# Fitting a nanobody to a Shewanella nucleotidyltransferase family protein

Exposed leucines, valines and alanines offer a binder surface to bury, but few directional interactions to fix its position. The site on this target, a nucleotidyltransferase family protein from Shewanella, posed that problem, with nonpolar side chains lying among glutamines on a helix and continuing into nearby loops. All structures and binding effects described here were predicted by computation, and none was measured.

Target sequence: MTHNEQYRAQICQWLLEDESRLQALKMCAQLFAQLGIEDWCIAAGFVRDMVWDKLHQLPNSAFNDIDVIYYCQQDISPERDRRLEQALAQSLTQELAQALVQSPSNTLTKTLLGESTCNLPFSVKNQARMHIRNGDAPYASCTDAMSYWPELQTGVGVKLELACSLDDCQQTQAHVSIIHAFDLARLFDFSITHNPKRNRELFTRRVTTKGWLERYSKLAIST

Starting nanobody: QVKLEESGGGLVQAGGSLRLSCAASERLGDSYLMAWFRQAPGAEREFVAVIIWGTGKTYYADSVKGRFTISRDNAKVTVYLQMNNLKREDTAVYFCAVINAADVFFGRENGVYWGQGTQVTVSS

The two are predicted to dock like this:
């Protein structure tokens, strides 16, 4: 088994063990299947932070938001992205409501006893329009767009494939696919690496602002 | 911060009806739910009913199906619980809750705002 096959298998295993991440993947897979969009993933910190947390034996990081990207040349408007964000948020409300009915889930029920605040959740961005904001030539795919992101370790995503497992397509199975712009070994070698396609000052500011070196003691910046 | 103001509790004979109201201090987004929970003396707080704020879809605990109805008024940012055919087992403090689904689903602290509670007492 090659090193990349081992890294891929490890990411898949960790995702399958993470109910919240897997549920986010399921909701996105259903949405993009209904839209007929194959080129999508949940990217960036969703994968990168999971791997770094596991390698440092830390609990899951809190998300600021879940970065969903897709590529579709039809309807590149920001309004479509906002509608998709709303659709995913509504899917979460329906899942939570059904969970309240079906079970004293100790996790969900005990969480409901807390106090105060906050937001989030899905940021949805059609990569077919993002070159304008980023000052790039038009992208050809999600993978192409990720190849311009400031850190190599951020250029990674996952999707859930909903595919028929038999010839008659009457059974559906799911598996995790990993979309990456750079060698997966970079996610596992304890480096944070500047992508020369982006300004070094942006990379440095992101490392500081994200606090990665404070949380992840084994990481080092790679030149 | 969302503040909740509950009303409508009281004493009622078995078989009777009450209507609870809960008004939220701020407008709610589509990713919110409003719910009713209840807590009898010496028991843990238990789910009663929920309405998805954005769609109006409703869900109920099995113990209250067919007897209780949750509804909303979007303009007043208010949820109601109509309780019919009340039983002694329904005696509890009833709490209104506003729930941010993403915060709760991903295990974040403080995804729920609670009301002060209103007592419902069903006499035999």
């Amino acid at each position: 088994m090659t090193h990349n096959e081992q890294y891929r298998a490890q990411i898949c295993q960790w995702l399958l063990e993470d109910e919240s991440r897997l549920q986010a993947l399921k909701m996105c897979a259903q949405l993009f299947a209904q839209l007929g969009i194959e080129d999508w993933c949940i990217a960036a910190g969703f994968v990168r932070d999971m791997v770094w947390d596991k390698l440092h034996q830390l609990p899951n990081s809190a998300f600021n938001d879940i970065d969903v990207i897709y590529y579709c040349q039809q309807d590149i408007s920001p309004e479509r992205d906002r509608r998709l964000e709303q659709a995913l948020a509504q899917s979460l409300t329906q899942e939570l409501a059904q969970a309240l009915v079906q079970s004293p889930s100790n996790t969900l029920t005990k969480t409901l006893l807390g106090e105060s605040t906050c937001n989030l959740p899905f940021s949805v961005k059609n990569q077919a329009r993002m070159h304008i904001r980023n000052g790039d030539a038009p992208y050809a795919s999600c993978t192409d767009a990720m190849s311009y992101w400031p850190e190599l370790q951020t250029g990674v995503g996952v999707k859930l494939e909903l595919a028929c497992s038999l010839d008659d397509c009457q059974q559906t199975q799911a598996h995790v696919s990993i979309i990456h712009a750079f060698d997966l070994a970079r996610l596992f070698d304890f480096s944070i690496t500047h992508n020369p396609k982006r300004n070094r000052e942006l990379f440095t500011r992101r490392v500081t602002t994200k606090g990665w070196l404070e949380r992840y003691s084994k990481l080092a910046i790679s030149t | 911060q969302v503040k909740l103001e509950e009303s409508g509790g009281g004493l009622v004979q078995a078989g009777g009806s009450l209507r609870l109201s809960c008004a939220a201090s701020e407008r709610l987004g589509d990713s919110y739910l409003m719910a009713w929970f209840r807590q009898a003396p010496g028991a843990e707080r238990e789910f009663v009913a929920v309405i998805i704020w954005g769609t109006g879809k409703t869900y109920y605990a099995d113990s209250v199906k067919g007897r209780f109805t949750i509804s909303r008024d979007n303009a007043k940012v208010t949820v109601y619980l109509q309780m019919n055919n009340l039983k002694r087992e329904d005696t509890a403090v009833y709490f209104c809750a506003v729930i941010n689904a993403a915060d709760v689903f991903f295990g974040r602290e403080n995804g729920v705002y609670w009301g002060q509670g209103t007592q419902v007492t069903v006499s035999s």

Numbering is sequential along each chain and follows no antibody scheme. Each round modified the running best, and substitutions were carried forward only where stated.

## Round 1: V104T and R108Y

In the binder's CDR3, Val104 lay against target Leu96 and Leu112, while Arg108 hydrogen-bonded to the backbone of target Phe63. With V104T and R108Y, predicted affinity fell. No reliable binding geometry emerged, although burying a hydroxyl or losing the arginine's hydrogen bond could have been responsible.

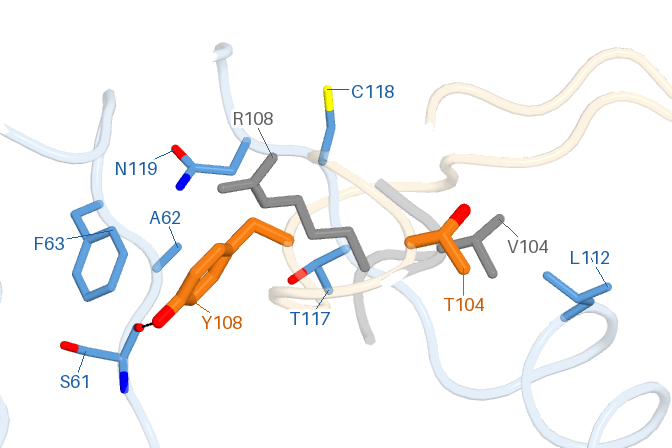
R108Y and V104T are shown near target Phe63 and Leu112, with old side chains gray, new ones orange and target residues blue. Dashes in these pictures mark polar contacts in a single prediction; the text counts only contacts that most of the models share.

## Round 2: I52W and D103Y

Binder Ile52, in CDR2, rested on target Thr93, Gln94 and Ala97, and Asp103, in CDR3, grazed target Cys118 and Asn119. The binder was modified through I52W and D103Y, and its computed affinity dropped. Its placement became uncertain. Tryptophan may have crowded the helix, but its effect was not isolated.

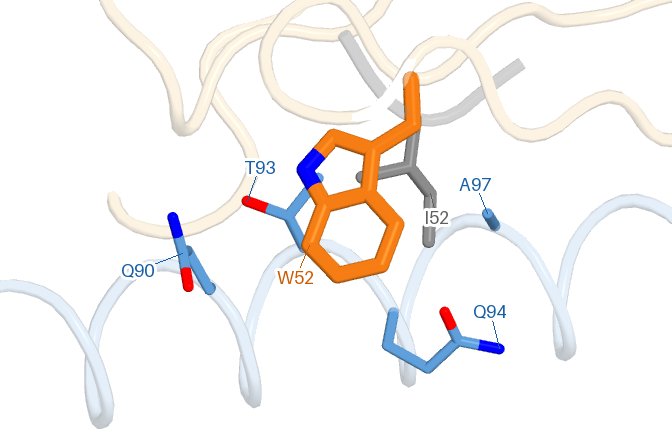
I52W is shown with target Thr93, Gln94 and Ala97.

## Round 3: S31T and Y113R

Binder Ser31, in CDR1, brushed target Ala89 and Thr93, whereas Tyr113, in CDR3, had no stable partner. Modelled binding after S31T and Y113R moved upward, and both were kept. Thr31 settled against target Ala89 and Pro121, and Arg113 skimmed target Gly114, Glu115 and Ser116. Either threonine's extra methyl or arginine's attraction to the glutamate may have helped.

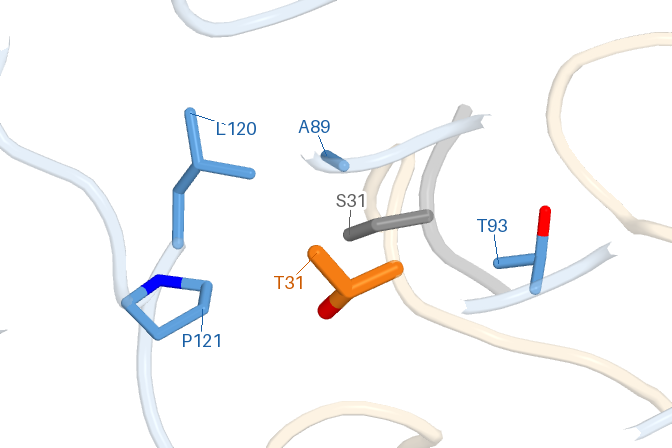
S31T is shown with target Ala89, Thr93 and Pro121.

## Round 4: L33Y and V112S

Binder Leu33, in CDR1, contacted target Thr93 and Ala97, and Val112, in CDR3, met target Leu112. Swapping in L33Y and V112S left a weaker predicted binder. The new contacts could not be assigned. Tyrosine was possibly too large, or serine too small and polar.

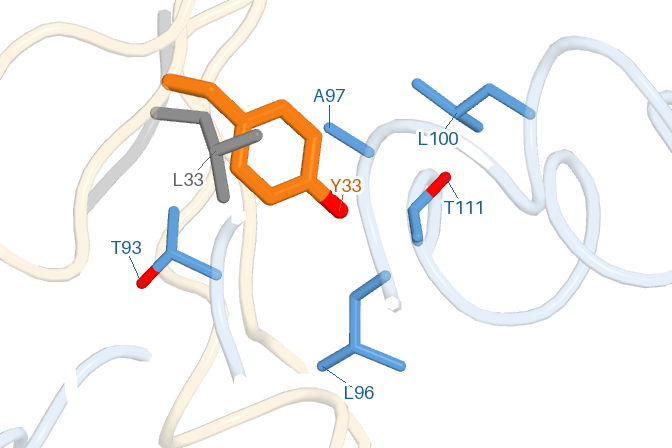
L33Y is shown with target Thr93, Leu96 and Ala97.

## Round 5: Y32P, I99V and R113Q

Binder Tyr32, in CDR1, grazed target Thr93. In CDR3, Ile99 leaned on target Leu112, and Arg113 brushed the target loop around Glu115. The prediction was that Y32P, I99V and R113Q weakened binding. No dependable structure was available to distinguish among possible backbone strain, reduced packing and lost charge.

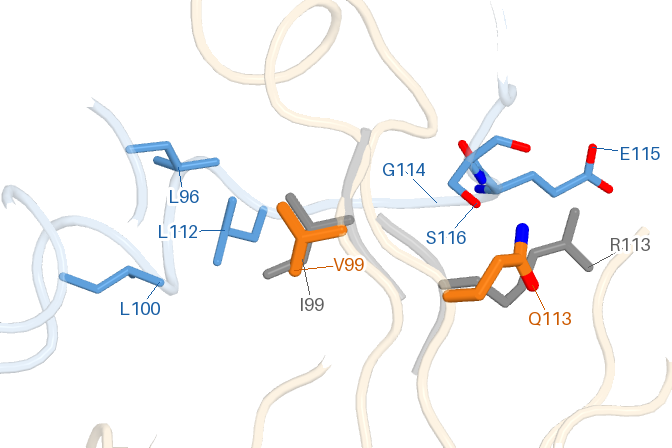
R113Q and I99V are shown with target Leu112 and Glu115.

## Round 6: L33D, F105M and G111S

Binder Leu33 sat on target Thr93 and Ala97. In CDR3, Phe105 contacted target Leu92 and made a backbone hydrogen bond to target Ser20, while Gly111 grazed target Ser116. With L33D, F105M and G111S, predicted affinity fell sharply. The complex was poorly defined, and burial of the aspartate's charge was one plausible cause.

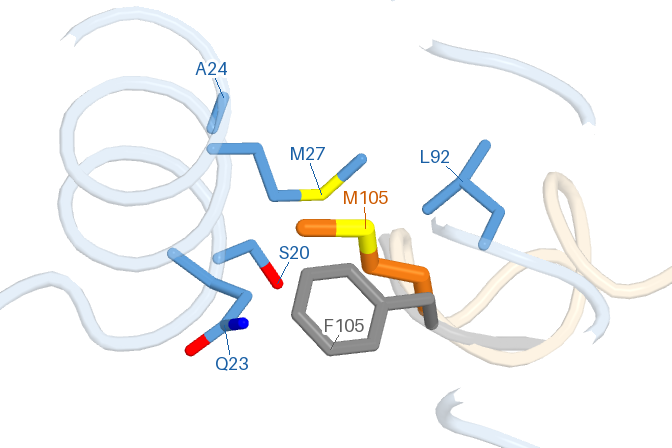
F105M is shown with target Ser20, Gln23 and Leu92.

## Round 7: L33E

Binder Leu33, against target Thr93 and Ala97, was next changed alone. The binder was modified through L33E, and its computed affinity fell steeply. No trustworthy arrangement was found. A carboxylate here would probably shed water without gaining a compensating charge, an explanation that also fitted L33D.

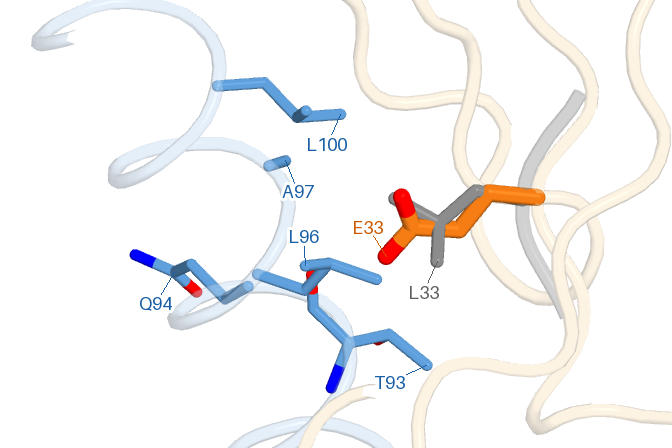
L33E is shown with target Thr93, Leu96 and Ala97.

## Round 8: V112I

Binder Val112 lay against target Leu112. Modelled binding after V112I moved far above the running best, and the substitution was kept. Ile112 contacted target Leu108 instead. Binder Phe105 gained packing with target Ser20 and Ile66, binder Phe106 exchanged target Phe122 for Cys118, and binder Thr31 lost target Ala89. One extra carbon apparently seated CDR3 better, consistent with the decline when serine was among the substitutions.

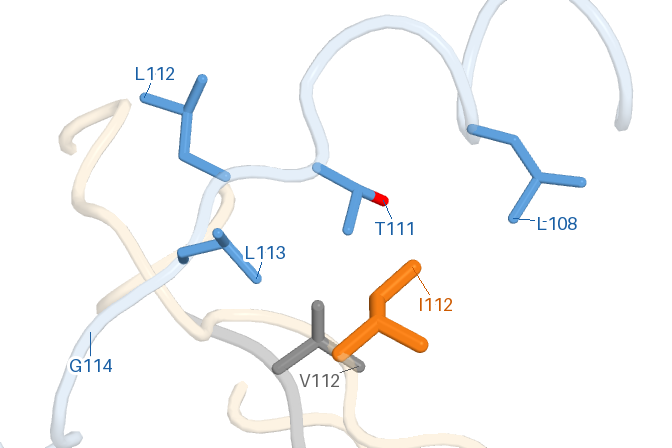
V112I is shown with target Leu108 and Leu112.

## Round 9: D103L, F105L and F106H

In CDR3, Asp103 skimmed target Ser116 through Cys118. Phe105 contacted target Ser20, Gln23, Ile66 and Leu92, and Phe106 contacted target Phe63, Ile66, Cys118 and Pro121. Swapping in D103L, F105L and F106H left a much weaker predicted binder. Leu103 had no lasting contact, Leu105 retained only target Leu92, and His106 only target Phe63. Shrinking this nonpolar patch was probably costly.

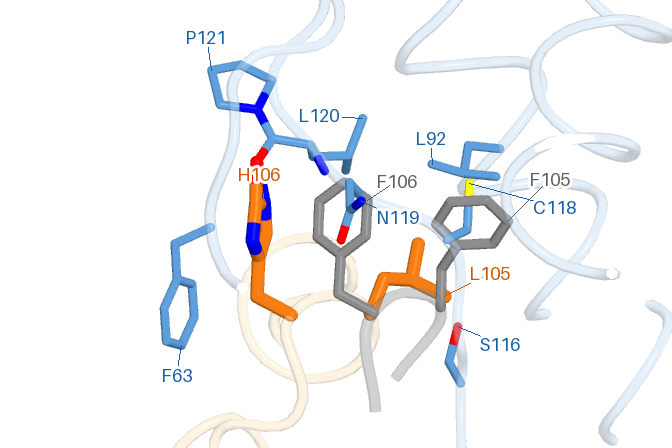
F106H and F105L are shown with target Phe63, Leu92 and Pro121.

## Round 10: N100W, F106I and E109G

Within CDR3, Asn100 hydrogen-bonded to the backbone of target Cys118, Phe106 occupied the patch just described, and Glu109 grazed target Leu112. The prediction was that N100W, F106I and E109G greatly weakened binding. Trp100 lay against target Ser116 and Cys118 without that bond. Ile106 scarcely reached target Phe63, Ile66 and Pro121, and Gly109 made only glancing contacts. The lost ring, lost bond or added flexibility could each have contributed.

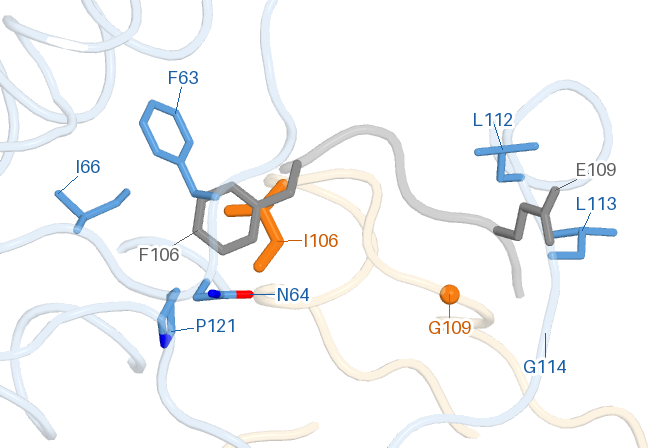
F106I and E109G are shown with target Phe63, Ile66 and Leu112.

## Round 11: F105T

Binder Phe105 spanned target Ser20, Gln23, Ile66 and Leu92. With F105T, predicted affinity fell. Threonine preserved the backbone hydrogen bond to target Ser20, but its packing was limited to target Gln23 and Leu92. Binder Phe106 left target Cys118 and Pro121 for Ser20, Ala24 and Leu92, suggesting that it filled the vacancy at the expense of its own contacts.

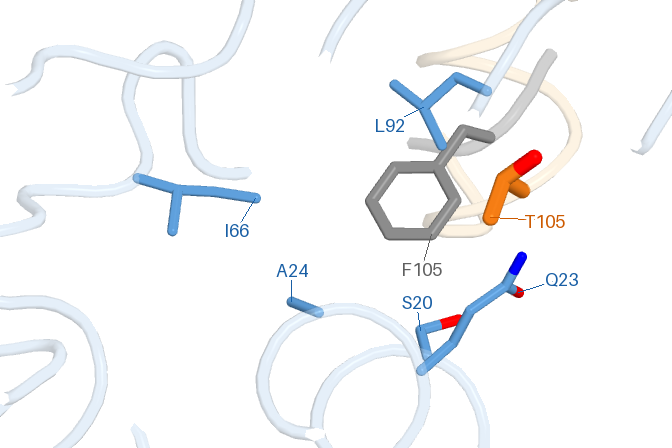
F105T is shown with target Ser20, Gln23 and Leu92.

## Round 12: T31Q, I52A and A102I

Binder Thr31 touched target Pro121 and hydrogen-bonded to the backbone of target Cys118. Binder Ile52 covered target Thr93, Gln94 and Ala97, while Ala102, in CDR3, met target Cys118 and Pro121. The binder was modified through T31Q, I52A and A102I, and its computed affinity dropped sharply. Gln31 and Ala52 made only faint contacts, though Ile102 reached target Leu92, Pro121 and Phe122. The losses seemingly outweighed any gain.

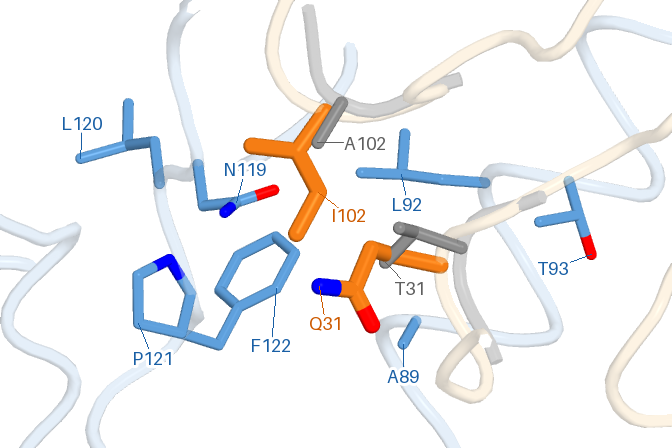
T31Q and A102I are shown with target Ala89, Leu92 and Pro121.

## Round 13: F106G and E109P

Binder Phe106 nestled against target Phe63, Ile66, Cys118 and Pro121, and binder Glu109 brushed target Leu112. Modelled binding after F106G and E109P moved far downward. Gly106 made only marginal contacts, Pro109 held none steadily, and the binder shifted. Removing the ring likely removed an anchor, although proline may also have distorted CDR3.

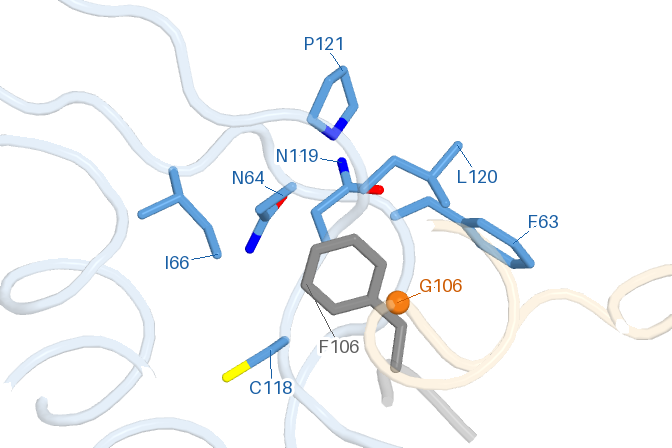
F106G is shown with target Phe63, Ile66 and Pro121.

## Round 14: D30E, Y32T and G54R

In CDR1, Asp30 grazed target Gln86 and Thr93, and Tyr32 grazed target Thr93 and Asn119. Gly54, in CDR2, lacked a consistent partner. Swapping in D30E, Y32T and G54R left a stronger predicted binder, and all three were kept. Glu30 contacted target Leu120 and made a backbone hydrogen bond to target Gln90, against which Arg54 also rested. Thr32 only brushed target Thr93. The longer side chains at binder positions 30 and 54 may have extended the interface.

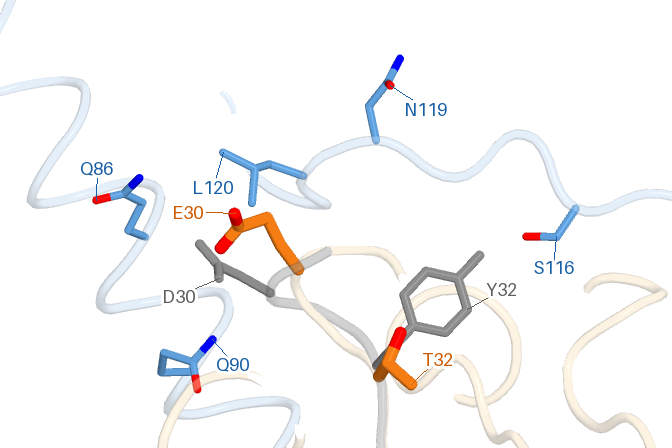
D30E and Y32T are shown with target Gln86, Gln90 and Leu120.

## Round 15: R54G, D103A and I112V

Binder Arg54 met target Gln90, binder Asp103 now hydrogen-bonded to target Ser116, and binder Ile112 contacted target Leu108. The prediction was that R54G, D103A and I112V greatly weakened binding. Gly54 and Ala103 held no stable contacts, and binder Glu30 lost target Gln90 and Leu120. Val112 kept target Leu108 and gained a backbone hydrogen bond with target Gly114, apparently too little to compensate.

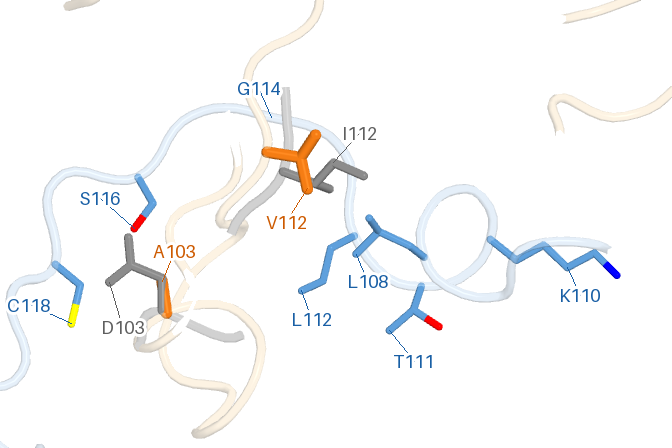
I112V and D103A are shown with target Leu108, Gly114 and Ser116.

## The final design: D30E, S31T, Y32T, G54R, V112I and Y113R

The design from round 14 was the overall best. It was predicted to bind far better than the starting nanobody, and its interface was modelled with confidence.

Final sequence: QVKLEESGGGLVQAGGSLRLSCAASERLGETTLMAWFRQAPGAEREFVAVIIWRTGKTYYADSVKGRFTISRDNAKVTVYLQMNNLKREDTAVYFCAVINAADVFFGRENGIRWGQGTQVTVSS

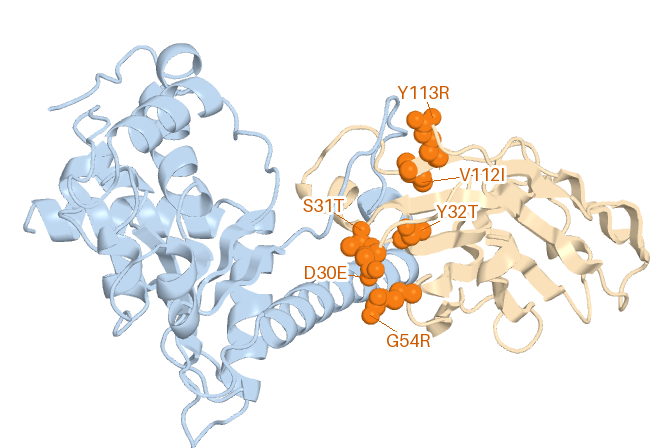
The final complex is shown with the target pale blue, the binder pale orange and side chains that differ from the start as orange spheres.

## What the predictions favored

Along the target helix from Thr93 to Val101, the predictions favored a largely nonpolar binder face, formed by Leu33, Phe47, Val50, Ile52, Tyr59 and Ala101. Of these, only positions 33 and 52 were varied, and both appeared to suit medium-sized aliphatic side chains. In CDR3, the predictions favored phenylalanine at 105 and 106, covering target Phe63, Ile66, Leu92 and Pro121, and isoleucine at 112, against target Leu108. Single substitutions supported the preferences at 33, 105 and 112.

Around this core, the favored binder carried Glu30, Thr31, Thr32, Arg54 and Arg113, and retained Asn100 and Asp103 as hydrogen-bond partners of target Ser116, although these were tested only in combinations. The predictions argued most directly against negative charge at binder position 33 and a small polar residue at 105. Less directly, they disfavored losing the phenyl ring at 106 or greatly changing side-chain size at 52.